Target, PTS lactose/cellobiose transporter subunit IIA from Erysipelotrichia: MHGLELISFKIINHVGAARDKFIEAIAAAKKNDFPLAEKLLKEGEAQFIIGHRAHTELIQQDVRSESVVMSLLLTHAQDQLMSAEAFKIIASELIDVYKRINNV

Starting nanobody, numbered sequentially along the chain: QVQLVESGGGLVQVGGSLRLSCVVSGSDFSFSFVGWYRQAPGKRREMVADIFSDNFIIYAGSVKGRFTISRDNAKKTSYLQMNNVKPEDTGVYYCRLLTDDEYWGQGTQVTVSS

Structure prediction before any mutation:
């Protein structure tokens, strides 16, 4: 049980940290601080890679016999990964938009 | 060194309420799972409630609707509000912290009397 819970912990925490960095990157770009925005985006991507690797480990597990509680935890980890991936793309695109607005 | 200190246990009448606290030191509490587990004499320790680093919550079916778990990251504290307690809620309540490692408190006794 600890193995799947630990994998889920790694996913949730690392992709959550990534998403927070992506949101901060957007805020920095909004204020025309593009060096900070790029730094935050890069930090978020580093965190996302860690969470994605943990998710790859999860895919290789046999979860067919897991409890309802464990199934909820695994589902939550997956939805947080998807959320963070969306914010990665959105942050990158919005930084580009703000650069264009400011002729950068 | 990570330390977990539970408090708030004691004697409570059936149908009453009790609030447990778990203060955590020596870790990055914000990036942790915090849970409450309980153990009655002669029984296995069982999950009561878990609150995740992103505030997602899971309850055991036997306490859902009666107990509420919360966390205050600034105070590095988790709370378990126990309402409408039943005799079956009697046991030692343990705080659990999951990071890259698993940590347990010493436990606090809850006794539900008629």
């Amino acid at each position: 049980m600890h193995g799947l819970e630990l994998i889920s912990f790694k996913i949730i925490n690392h992709v959550g940290a990534a998403r927070d960095k992506f949101i901060e990157a957007i805020a920095a770009a909004k204020k025309n601080d593009f060096p900070l925005a790029e730094k935050l985006l890069k930090e978020g991507e580093a965190q996302f890679i860690i969470g994605h690797r943990a998710h790859t480990e999860l895919i290789q597990q046999d979860v067919r016999s897991e409890s309802v509680v464990m199934s909820l935890l695994l589902t939550h980890a997956q939805d947080q990964l998807m959320s963070a991936e969306a914010f990665k793309i959105i942050a990158s695109e919005l930084i580009d938009v703000y650069k264009r607005i400011n002729n950068v | 060194q990570v330390q977990l200190v539970e408090s708030g246990g004691g004697l409570v009448q059936v149908g009453g309420s009790l609030r447990l606290s778990c203060v955590v030191s020596g870790s990055d509490f914000s990036f942790s799972f915090v849970g409450w587990y309980r153990q009655a004499p002669g029984k296995r320790r069982e999950m009561v409630a878990d609150i995740f680093s992103d505030n997602f919550i899971i309850y055991a079916g036997s306490v859902k609707g009666r107990f509420t778990i919360s966390r205050d990251n600034a105070k590095k504290t988790s709370y378990l509000q126990m309402n409408n307690v039943k005799p079956e809620d009697t046991g030692v309540y343990y705080c659990r912290l999951l990071t890259d490692d698993e940590y347990w408190g010493q436990g606090t006794q809850v006794t539900v009397s008629s």

All structures here are computed rather than measured, and each change in binding reflects how a structure prediction model scores that variant's interface.

## Step 1: F52T+R96F

How does the binder fare with F52T+R96F, in CDR2 and CDR3?

Prediction: It is far inferior by the score. In the parent, the best design so far, F52 lies against target L73 and H76, and R96 forms a salt bridge with target E5. The variant has no reliable pose; losing hydrophobic bulk, the charge pair or both could explain that.

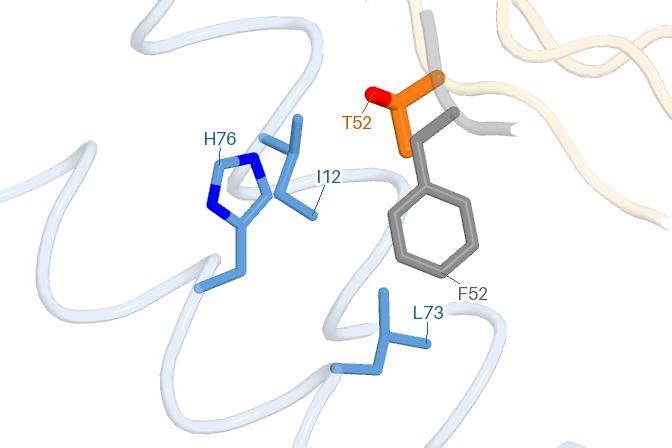
F52T beside target I12, L73 and H76, with the old side chain gray, the new one orange and target residues blue. In every panel, a dashed line is a polar contact in that particular model; the text counts only contacts that most of the models share.

## Step 2: F52L+F56Y+I58L

What follows from F52L+F56Y+I58L, all in CDR2?

Prediction: The variant is superior by the score and becomes the parent. L52 keeps target L73 but gives up H76, Y56 inherits the contact with H76, and L58 still covers target V69, L72 and L73. Binder F31 gains a backbone hydrogen bond to target N13. Leucines plausibly suit this aliphatic patch, though no single replacement can be credited.

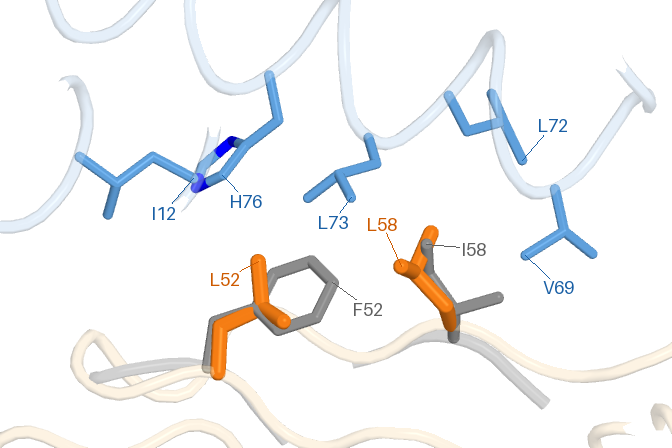
I58L and F52L near target V69, L72, L73 and H76.

## Step 3: F33L+T99W

What does F33L+T99W do in CDR1 and CDR3?

Prediction: The score rates it far inferior, and its placement is uncertain. Binder F33 rests on target F9 and I12, while T99 only grazes L6 and F9. Leucine may fill the ring's space poorly, or tryptophan may crowd the edge.

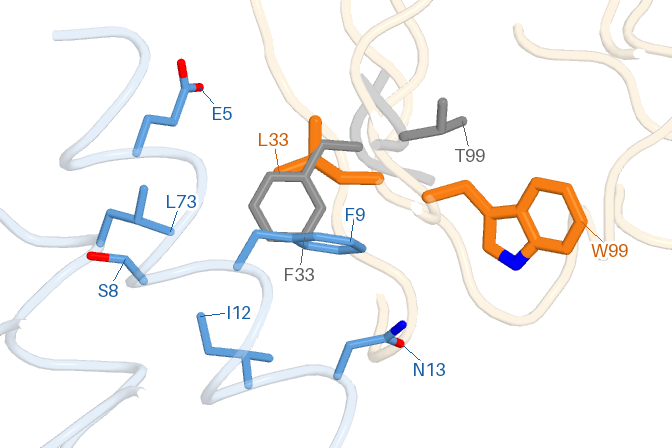
F33L and T99W near target F9 and I12.

## Step 4: R96Y+D100K+E102P

How does CDR3 take R96Y+D100K+E102P?

Prediction: By the score, the result is far inferior, with no dependable pose. Tyrosine cannot preserve R96's salt bridge to target E5. Binder D100 only skims the target, and E102 leans on target H2 near the like-charged E5. Any relief from removing that acid may be outweighed by the lost bridge or proline's backbone constraint.

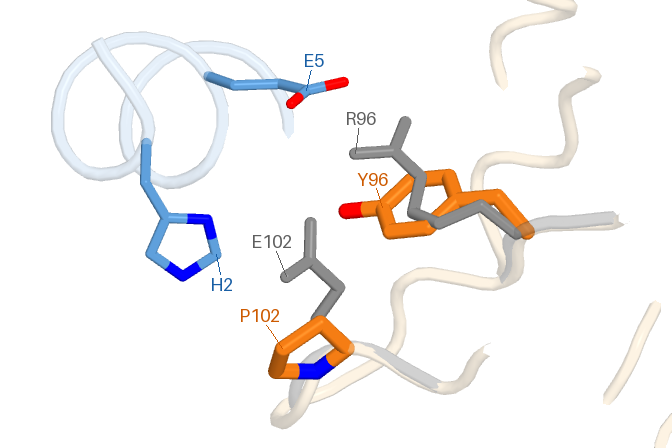
R96Y and E102P, overlaid on the parent's pose, near target H2 and E5.

## Step 5: D50S+E102R

What comes of D50S+E102R, in CDR2 and CDR3?

Prediction: This pair is far inferior by the score. Both binder acids sit near target E5, so replacing them should ease repulsion, yet the model finds no convincing pose. The contacts do not explain the loss.

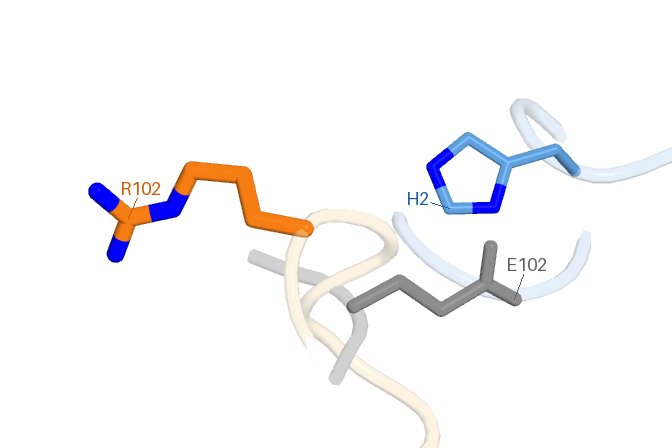
E102R, overlaid on the parent's pose, near target H2.

## Step 6: F33P+D50N

How does F33P+D50N, in CDR1 and CDR2, compare with the parent?

Prediction: It scores as far inferior and has no trustworthy pose. Proline removes the binder's ring from target F9 and I12 and may distort the backbone. Asparagine neutralizes the charge near target E5, with an effect that cannot be separated.

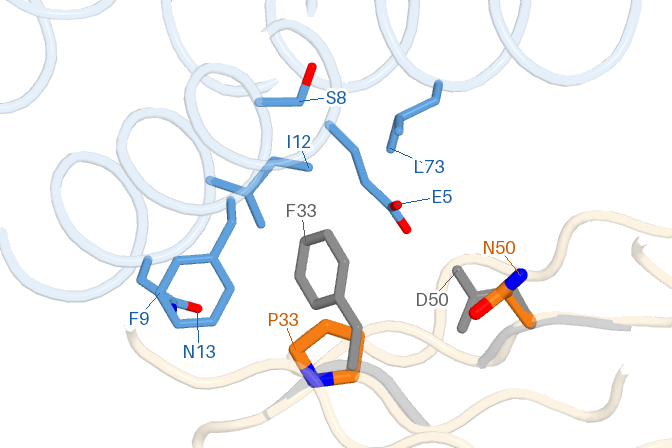
F33P and D50N, overlaid on the parent's pose, near target E5, F9 and I12.

## Step 7: F31K+E102Y

What happens with F31K+E102Y, in CDR1 and CDR3?

Prediction: The score finds it superior, and both replacements carry forward. K31 retains the backbone hydrogen bond to target N13. Y102 trades a like charge near target E5 for a hydrogen bond to it, bonds to H2's backbone and lies against H2 and L6. Binder L98 also gains target L6 and F9. These additions may explain the gain, though K31 could contribute.

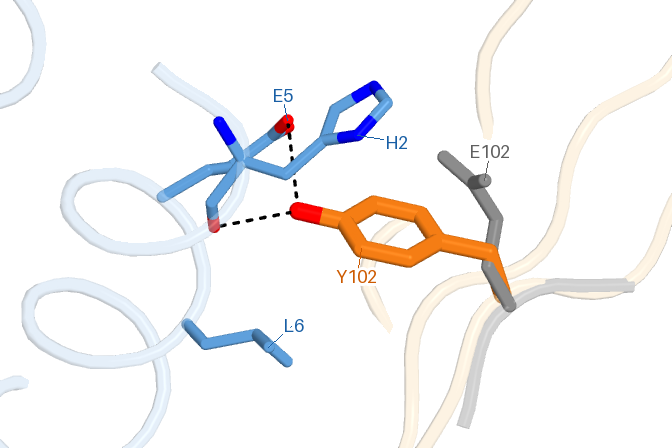
E102Y beside target H2, E5 and L6.

## Step 8: D54S+T99Y+Y102E

Where does D54S+T99Y+Y102E, in CDR2 and CDR3, leave the design?

Prediction: It is far inferior by the score, and the binder docks differently. S54 meets target K42 and E45, Y99 meets K88 and I89, and E102 meets H52. Losing D54's hydrogen bond to target H76, or enlarging binder position 99, may unsettle the original pose.

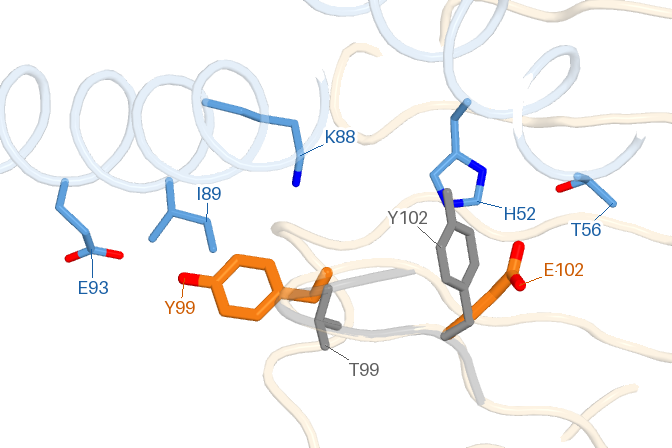
Y102E and T99Y near target H52, K88 and I89, with the parent overlaid on the variant's pose.

## Step 9: D50E+Y102E

What is the effect of D50E+Y102E, in CDR2 and CDR3?

Prediction: Superior by the score, this variant becomes the parent. E50 remains a like charge near target E5, E102 makes no lasting contact, and binder L98 loses target L6. The contacts do not account for the gain, but they show that Y102's hydrogen bonds are dispensable here.

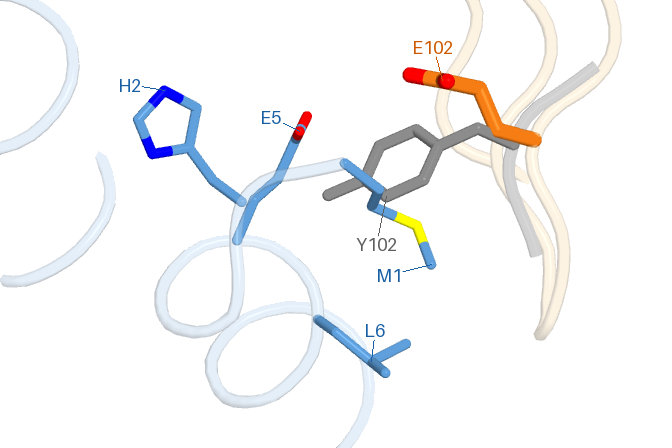
Y102E beside target H2, E5 and L6.

## Step 10: S53Y+L58D+L98W

How does the binder respond to S53Y+L58D+L98W, in CDR2 and CDR3?

Prediction: Its score is far inferior and its pose unresolved. S53's hydrogen bond to target N13 is at stake, aspartate brings charge to the hydrophobic patch of target V69, L72 and L73, and tryptophan may overfill L98's space against target E5 and F9.

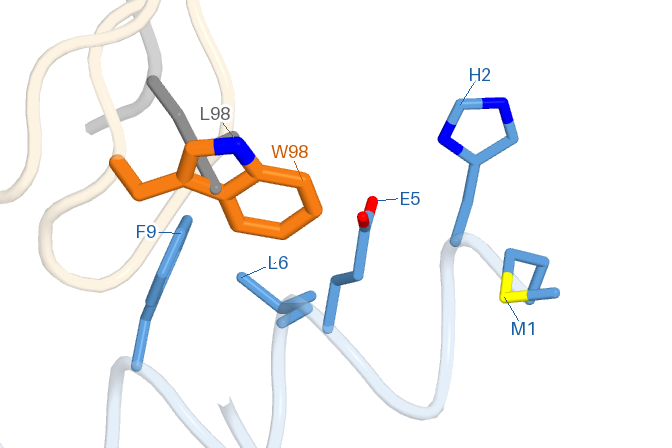
L98W near target E5, L6 and F9.

## Step 11: F33L+Y56V+D100L

What does F33L+Y56V+D100L, spanning all three CDRs, bring?

Prediction: The design is far inferior by the score, with no settled placement. The binder gives up the rings that meet target F9 and H76. Leucine at position 100, which only brushes target L6 and F9 in the parent, apparently cannot compensate.

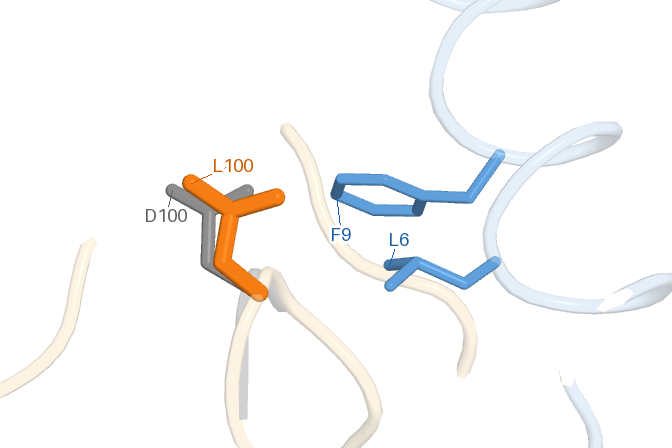
D100L, overlaid on the parent's pose, near target L6 and F9.

## Step 12: Y56M+L98F

How does Y56M+L98F, in CDR2 and CDR3, perform?

Prediction: The score places it far inferior to the parent. M56 still touches target H76, and F98 adds target H2 and L6 to E5 and F9. Broader contact need not mean better fit: F98 may be too bulky, or methionine may cover H76 less well than a ring.

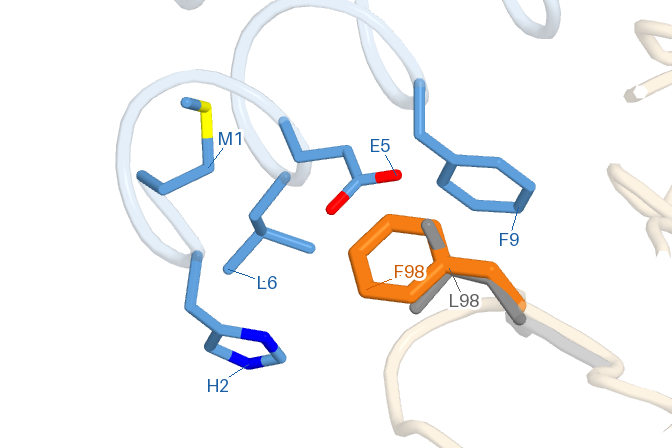
L98F beside target H2, E5, L6 and F9.

## Step 13: S32L+F33D

What results from S32L+F33D in CDR1?

Prediction: The outcome is far inferior by the score, and no clear pose emerges. Binder S32 only grazes target F9, whereas F33 rests on it. Aspartate is probably a poor partner for that nonpolar ring, though the larger L32 may also interfere.

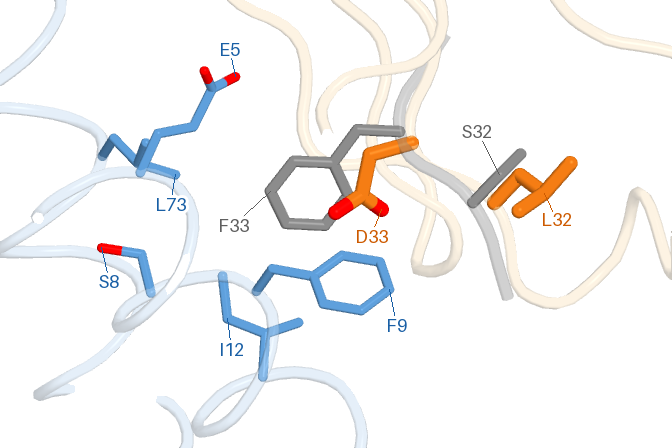
F33D and S32L, overlaid on the parent's pose, near target F9 and I12.

## Step 14: K31S+D101E

What does the model make of K31S+D101E, in CDR1 and CDR3?

Prediction: The variant is about level by the score, so the parent stays. S31 keeps the hydrogen bond to target N13, which runs through the binder's backbone and needs no particular side chain. Neither acid at binder position 101 holds a steady contact.

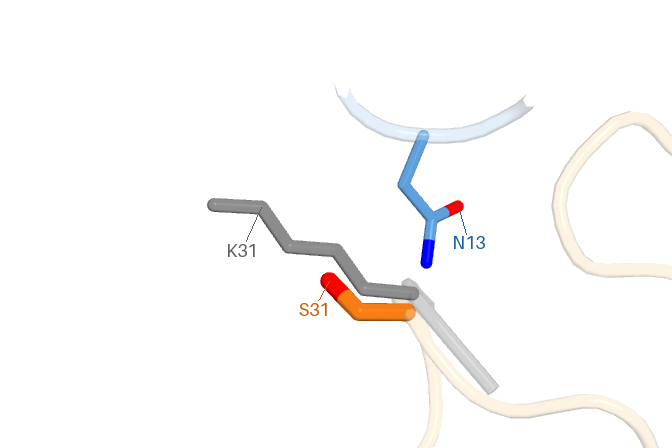
K31S beside target N13.

## Step 15: F33V+T99A

How does the design do with F33V+T99A, in CDR1 and CDR3?

Prediction: By the score, it is far inferior. V33 still reaches target F9, but A99 loses threonine's faint contacts, and binder L52 comes away from target L73. The bulk of F33 may help seat the neighbouring CDR2.

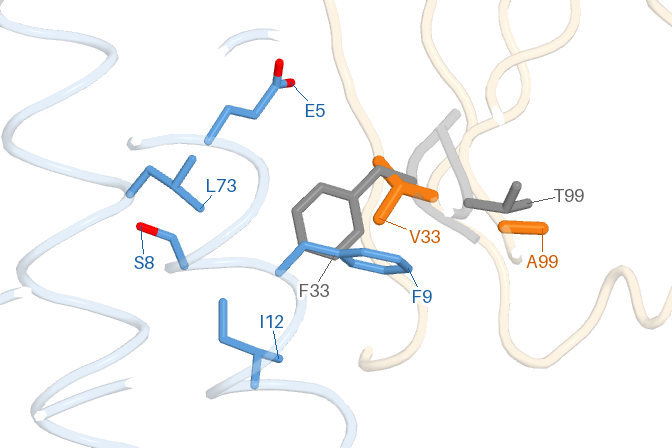
F33V and T99A near target F9, I12 and L73.

## Step 16: D54Y+Y56S

How does CDR2 take D54Y+Y56S?

Prediction: The pair proves far inferior by the score, leaving the pose in doubt. Both binder positions hold target H76 in the parent, D54 with a hydrogen bond and Y56 with its ring. Moving the aromatic to position 54 apparently does not reproduce that grip.

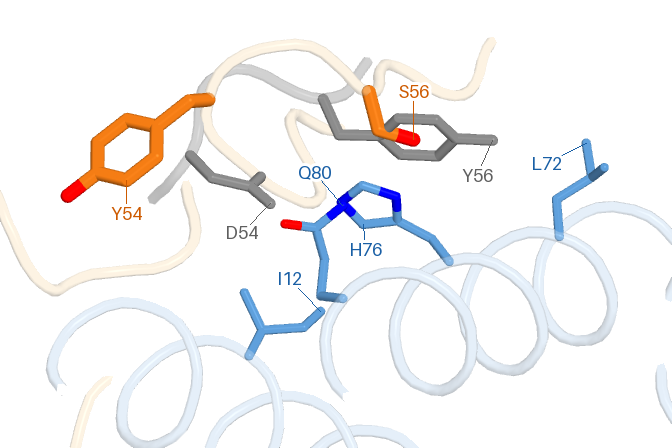
D54Y and Y56S, overlaid on the parent's pose, near target L72, H76 and Q80.

## Step 17: F33R+E50M

What happens with F33R+E50M, in CDR1 and CDR2?

Prediction: It scores as far inferior and cannot be placed reliably. Arginine puts a charge where the binder's ring meets target F9, a plausible cost. Removing the acid near target E5 does not rescue it.

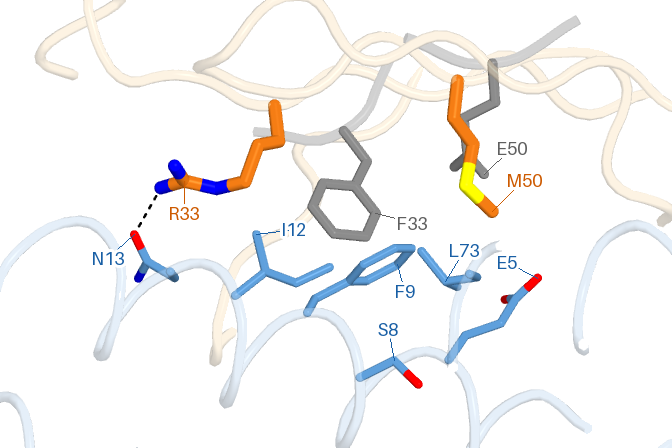
F33R and E50M near target E5, F9 and I12.

## Step 18: K31M+E50H

What follows from K31M+E50H, in CDR1 and CDR2?

Prediction: The score judges it far inferior. M31 keeps the backbone bond to target N13 and adds packing there, H50 only skims target E5, and binder L98 regains target L6. The contacts offer no explanation, but the tolerance of position 31 for other side chains casts suspicion on E50H.

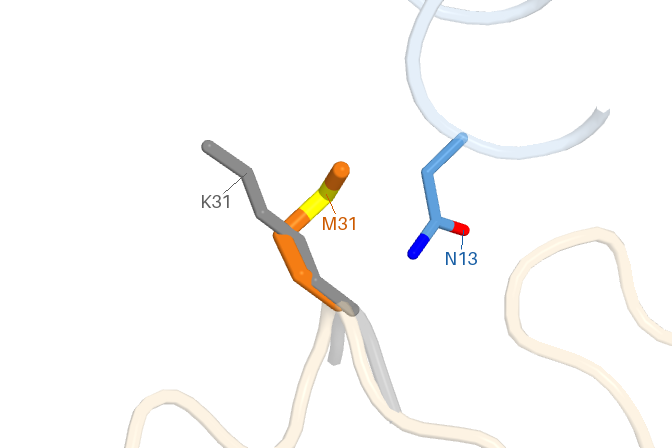
K31M beside target N13.

## The resulting design and what the target favors

The best design comes from step 9 and carries F31K+D50E+F52L+F56Y+I58L. It is far superior to the start by the score, with a confidently predicted interface.

Final sequence: QVQLVESGGGLVQVGGSLRLSCVVSGSDFSKSFVGWYRQAPGKRREMVAEILSDNYILYAGSVKGRFTISRDNAKKTSYLQMNNVKPEDTGVYYCRLLTDDEYWGQGTQVTVSS

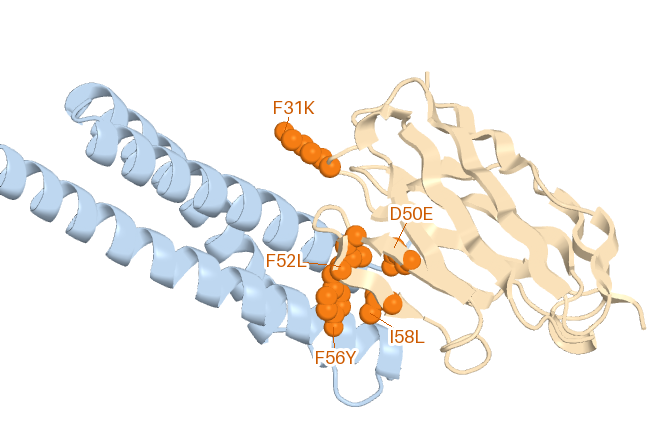
The final complex, with the target pale blue, the binder pale orange and side chains that differ from the start as orange spheres.

The predictions favor hydrophobic cover for the target's helices: binder F33 on target F9, L98 on E5 and F9, and framework M47 with L52 and L58 on the V69, L72 and L73 patch. They also favor keeping R96's salt bridge to target E5, the hydrogen bonds from S53 and backbone 31 to target N13, and D54 with an aromatic 56 at target H76.

Binder position 50 fares best as an acid despite nearby target E5, while positions 31, 101 and 102 accept some variety. The predictions disfavor smaller or charged residues at 33, large aromatics at 98 or 99, charge at 58, and losing R96, D54 or the ring at 56. Because every variant combines replacements, these single-position preferences remain inferences.